# A minibinder for a bacterial pyridoxamine 5'-phosphate oxidase N-terminal domain-containing protein

Target sequence: MELVNKSKKGKLSSKEIDEFLALPIIARIATVKPDGAPHVAPVWQQWDGEAMWVIPRSQSSWYANLSREPRVCISCADDINPEHARVTIEGIAEVVSGPVPLIGQVKQIADEMAIRYMGPEGPSYGAKTAGRLRYLVKITPTKITSWRGEWHKRYIVTE

Starting binder: GLEEEEKKEFNEGLEVLKKIKDEIHRRVIKQMLFEMVINDDLDIEEKIQDLKNLKEVMIEMAKR

Folding the sequences together gives this model.
Amino acid sequence: MELVNKSKKGKLSSKEIDEFLALPIIARIATVKPDGAPHVAPVWQQWDGEAMWVIPRSQSSWYANLSREPRVCISCADDINPEHARVTIEGIAEVVSGPVPLIGQVKQIADEMAIRYMGPEGPSYGAKTAGRLRYLVKITPTKITSWRGEWHKRYIVTE
Amino acid sequence: GLEEEEKKEFNEGLEVLKKIKDEIHRRVIKQMLFEMVINDDLDIEEKIQDLKNLKEVMIEMAKR
Repeated sequence: MELVNKSKKGKLSSKEIDEFLALPIIARIATVKPDGAPHVAPVWQQWDGEAMWVIPRSQSSWYANLSREPRVCISCADDINPEHARVTIEGIAEVVSGPVPLIGQVKQIADEMAIRYMGPEGPSYGAKTAGRLRYLVKITPTKITSWRGEWHKRYIVTE
Repeated sequence: GLEEEEKKEFNEGLEVLKKIKDEIHRRVIKQMLFEMVINDDLDIEEKIQDLKNLKEVMIEMAKR
């Protein structure tokens, strides 16, 4: 495999966005409460190159919010690595399936997410609550903002 | 009571968390653990069961 120069600063390419969103970095979804106030929740996400998928449980407040107001914003940011890569997606939420138990397509996507975020043991955690009702939600981007900054030498800890 | 049991399960989960070697997955699990106790979407019995479930999975994660 040819090594790619990863020291570039700036906007991510579409390939770099795909690679970044495949990492197990917890995202934050902003939704609108009934009174118009903002709400933010941590979520697992799955990016397929065109849309971002989330699987809220039926009782979650951020699901209730997006079911009323489908305009959402998702922030995924790496606060660990020196490049501080980040992707923000403004998008429209669409309920594709549910409320259903953890079966079929919802289970397949949930298991893939669980492997990414927890590792091989992830699906066994989901299985313990398979009877809880969930929605499969597709978020179609209307705007994607991204950035990666080079780490300046003065910020690098070598010890 | 149930509040004491929740605290016990949370604290036991924190001890198992320390044994997870993969730093990235450990950080994800840490976030899950704290969200279970501070988010009131679940009643306390569900929280206790979720904490137990997560602890069981964490024990398996810690083996690798």

All structures and changes in binding described here come from computation, not measurement.

## Binder helix 2 and the target surface beneath it

In round 1, E35N gives a better predicted binder and becomes the baseline. Like the glutamate, asparagine rests against target P42, so removing a charge beside this nonpolar ring may be what helps. Nearby, binder Q31 gains a hydrogen bond to target R28, while binder H25 loses one to the backbone of target M118.

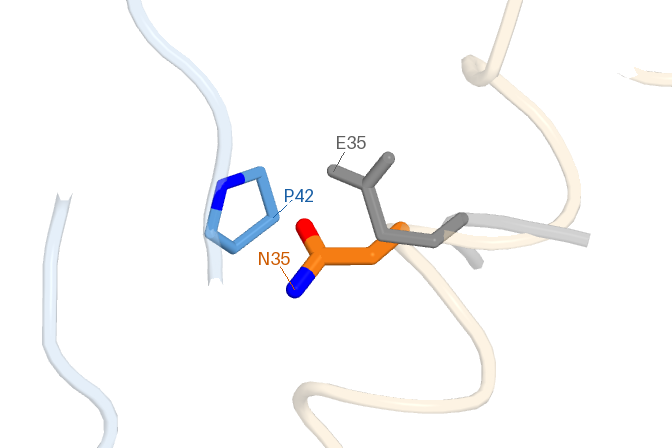
E35N beside target P42, with the old side chain gray, the new one orange and target residues blue. The close-ups each come from a single predicted structure, whose polar contacts are dashed; the text counts only contacts that most of the models share.

Round 2 tries I29L, which is computed to be unfavorable. Both side chains meet target M118, but binder H25 loses its hydrogen bond to the backbone of target R116, and a new salt bridge from binder D50 to target R57 does not compensate. A beta-branched side chain may fit this spot better.

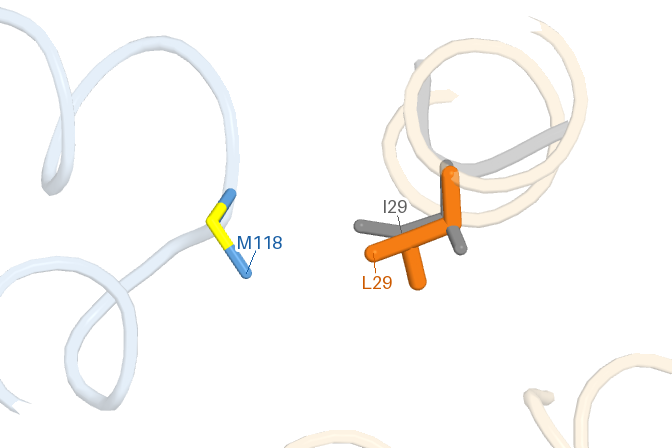
I29L beside target M118.

Round 3 combines H25W, R27Y and L42G, and is expected to be a much weaker binder. Tryptophan keeps the bond to target R116 and extends to G119 and P120, while tyrosine still meets target I80. However, the binder's Q31 lets go of target R28, and its loop residue D41 loses contacts with target S60 and S61. Glycine may loosen that loop, though the larger rings could also be responsible.

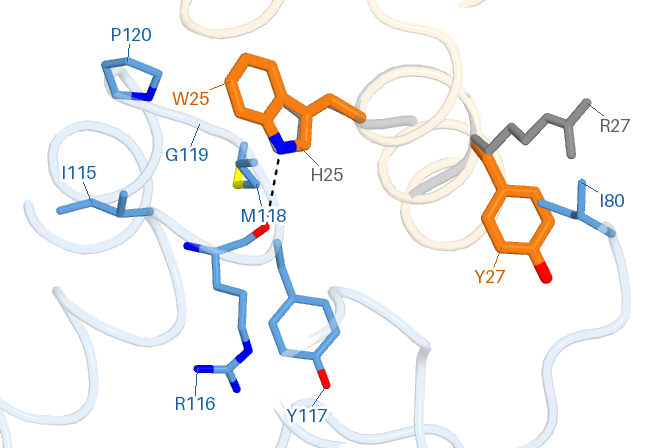
H25W and R27Y with target I80 and the stretch from I115 to P120.

## The binder's loop, helix 3 and C-terminal end

For Q31Y, D41L, D50H and N53E in round 4, the predicted effect is strongly negative. The binder cannot be placed reliably, so only the old contacts offer clues. Binder D41 hydrogen-bonds to target S61, which a leucine side chain cannot do, and binder D50 pairs with target R132. Binder Q31 bonds to target R28, and binder N53 lies against target Y125 and K128. Any of these could matter.

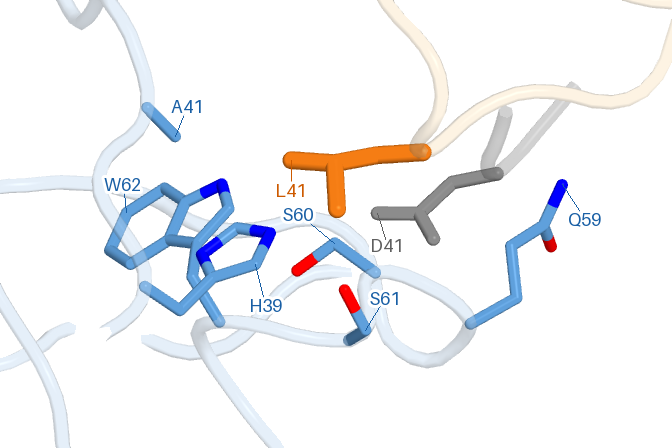
D41L with target Q59, S60, S61 and W62.

V28A, L54N and E60S make round 5 a far poorer predicted binder, again with an uncertain binding mode. In the baseline, binder V28 and L54 lean on target Y117 and Y125 respectively, whereas binder E60 only grazes target E121. Withdrawing nonpolar surface from the tyrosines is a plausible cause.

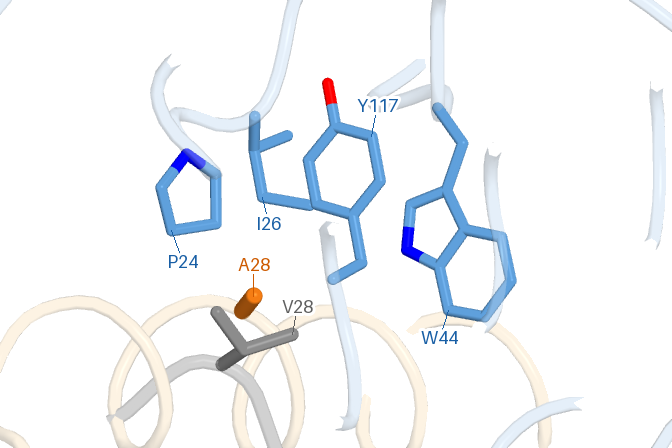
V28A with target P24, I26, W44 and Y117.

Round 6 changes only the binder's last residue, and R64F is computed to be unfavorable. Arginine lies along target P120 and forms a salt bridge with E121; phenylalanine has no charge to offer and hardly reaches E121. The binder's H25 also switches its backbone partner from target R116 to M118, and its Q31 releases target R28.

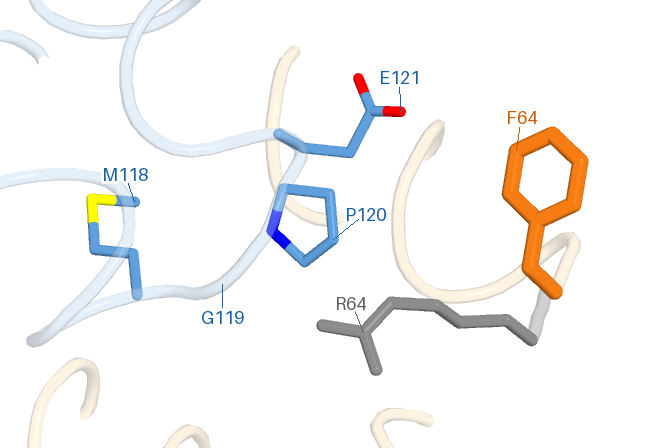
R64F with target M118, G119, P120 and E121.

With D50N in round 7, the design is expected to be a weaker binder. The salt bridge to target R132 becomes a hydrogen bond from a neutral side chain. Since aspartate and asparagine are nearly the same size, the negative charge itself seems to count.

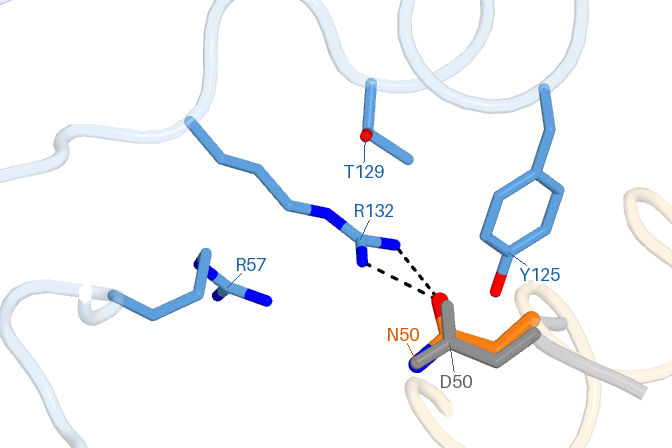
D50N with target R57, Y125, T129 and R132.

Round 8 brings D41N, L54Y and E56D, with a large negative predicted effect and no dependable model of the complex. The substitutions neutralize the aspartate at target S61, put a bulky ring where leucine meets target Y125, and shorten the acid that pairs with target K128. Their costs cannot be separated.

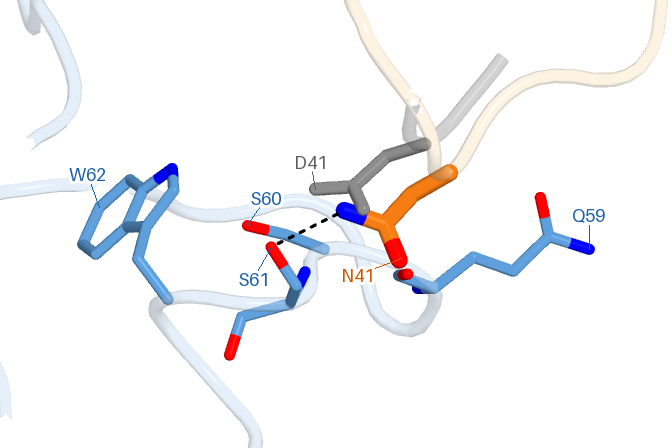
D41N with target Q59, S60, S61 and W62.

## The edges near target P24 and R132

In round 9, I24A, D43T and Q49E yield a better predicted binder, and all are carried into the baseline. Binder position 49, previously without a lasting partner, now forms a salt bridge with target R132. Alanine largely withdraws from target P24, and binder H25 picks up contact with that proline. Binder position 43 stays clear of the target. Either the charge pair or the extra room could contribute.

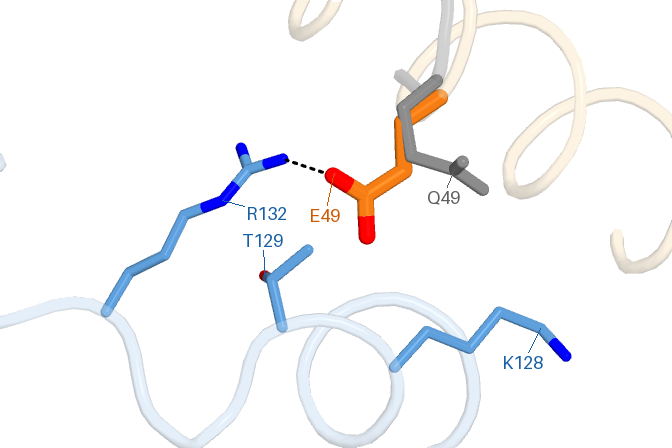
Q49E with target K128, T129 and R132.

A24Y, V28I and E46Q, in round 10, are computed to be strongly unfavorable. Tyrosine reaches target I80, isoleucine trades target P24 for I26 while keeping Y117, and glutamine preserves a hydrogen bond to target Q59. Binder H25, though, loses target P24, Y117 and the R116 backbone bond, suggesting that larger neighbors crowd it out.

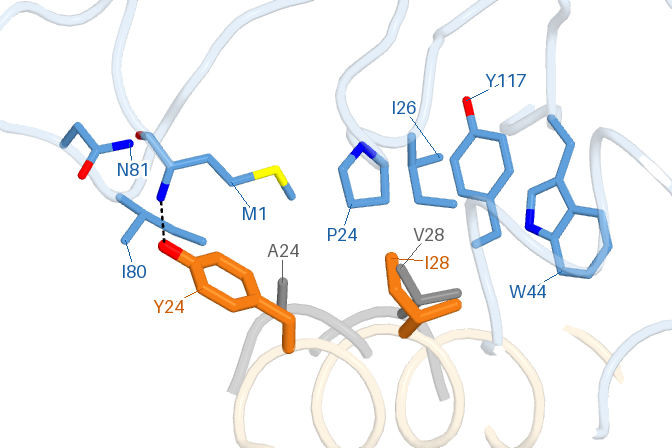
V28I and A24Y with target P24, I26, W44, I80 and Y117.

Round 11, with H25Y, E46F, E56N and E60S, is expected to be a far weaker binder, and its placement is unresolved. It replaces the histidine seated against target R116 to M118, removes the side chain that bonds to target Q59, and neutralizes the partner of target K128. The loss may be cumulative.

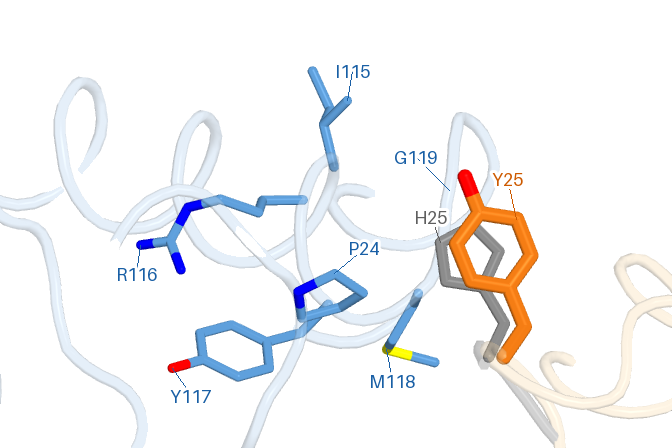
H25Y laid onto the baseline's pose, with target P24 and I115 to G119.

The predicted effect of I29S, E49D and M61F in round 12 is also strongly negative, leaving no trustworthy geometry. Binder I29 and M61 both cover target M118, and a small polar serine and a rigid ring may be poor replacements there. Aspartate keeps the charge facing target R132 but has less reach.

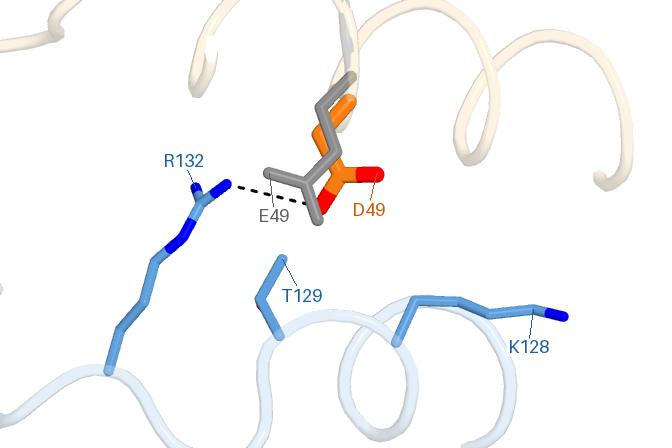
E49D with target K128, T129 and R132.

## Around target R28, K128 and R132

Round 13 introduces L17A, I29V, Q31E and I38A. The combination is computed to be favorable and becomes the baseline. Glutamate stays against target I26 and turns the hydrogen bond with target R28 into a salt bridge, while valine, still beta-branched, keeps target M118. Neither alanine has a persistent target contact. Binder M36 now meets target Y125, although bonds to target Q59 disappear. The new charge pair is an appealing explanation, but it is never tested alone.

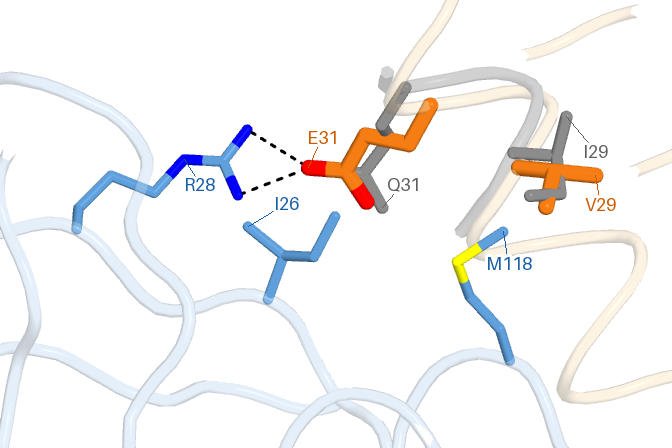
Q31E and I29V with target I26, R28 and M118.

E49Y in round 14 is computed to be roughly neutral and is not kept. Tyrosine gives up the salt bridge to target R132 and hydrogen-bonds to the backbone of target K128 instead. That bridge therefore looks replaceable, perhaps because binder D50 already serves the same arginine.

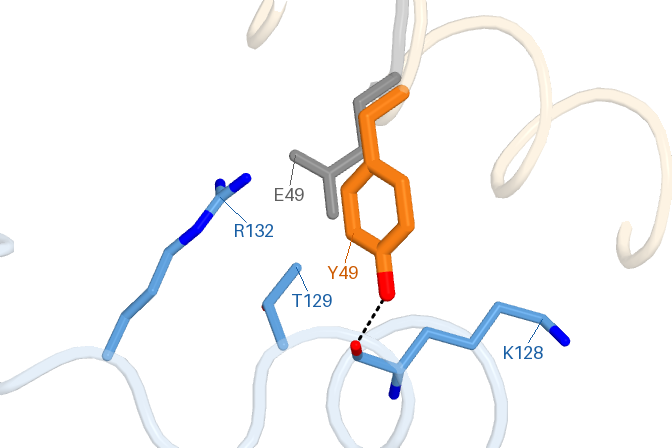
E49Y with target K128, T129 and R132.

Round 15 makes R27M, E31H and E46Q, giving a poorer predicted binder. Methionine loses target I80, and histidine loses both target I26 and the salt bridge to R28. Glutamine bonds to target Q59 and touches R132, which apparently does not offset the losses along binder helix 2.

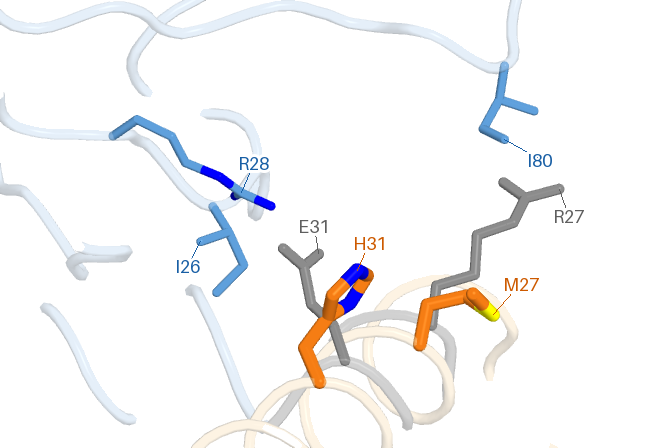
E31H and R27M with target I26, R28 and I80.

For E31M, E46L and V57R in round 16, the predicted effect is large and negative. Methionine retains target I26 but cannot pair with R28, and leucine only brushes target R132. Binder V57 nestles among target M118, E121, Y125 and K128; arginine keeps M118 and Y125 and adds S124, but loses E121 and K128. A long, charged side chain probably suits this site less well.

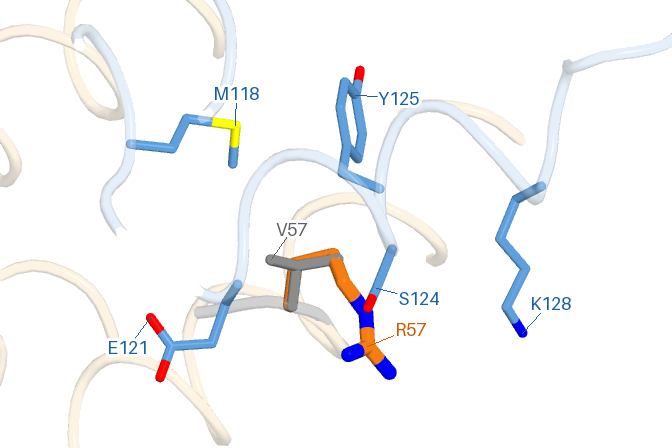
V57R with target M118, E121, S124, Y125 and K128.

Round 17 combines E31R, E46M, E49D and L54K, and is expected to be a much weaker binder. Aspartate still pairs with target R132, and methionine makes only glancing contacts. Arginine stays on target I26 but puts a positive charge near R28, and lysine brings another to target Y125, which binder M36 no longer touches. These charges are the likeliest culprits.

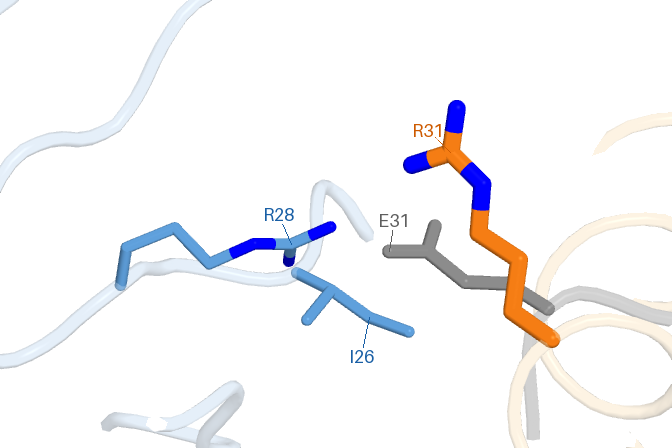
E31R with target I26 and R28.

## The interface as a whole

The best design is that of round 13, a far better predicted binder than the start, with a confidently modelled interface. It carries L17A, I24A, I29V, Q31E, E35N, I38A, D43T and Q49E.

Final binder: GLEEEEKKEFNEGLEVAKKIKDEAHRRVVKEMLFNMVANDDLTIEEKIEDLKNLKEVMIEMAKR

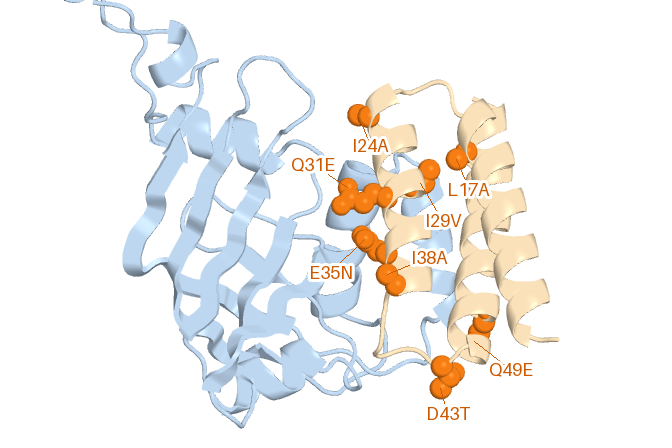
The final complex, with the target pale blue, the binder pale orange and side chains that differ from the start as orange spheres.

The predictions favor a nonpolar core over target Y117, M118 and Y125, supplied by binder V28, V29, M32, M36, L54, V57 and M61, with M32 also reaching target W44. They favor a beta-branched residue over leucine at binder position 29, and neutral asparagine over glutamate at 35, against target P42. Binder H25 bonds to the backbone of target R116 and appears to prefer compact neighbors.

Around that core, the predictions favor complementary charges. The clearest cases are binder D50, facing target R57 and R132, and binder R64, facing target E121. Binder E31 at target R28, E56 at target K128 and the hydrogen bonds of D41 to target S61 also look worth keeping, although that evidence comes from combined substitutions. Binder position 49 accepts either glutamate or tyrosine.

The predictions argue against removing the charge at binder positions 50 or 64. More tentatively, they disfavor large rings at 24 and 25, polar or charged residues in the core, and a positive charge facing target R28.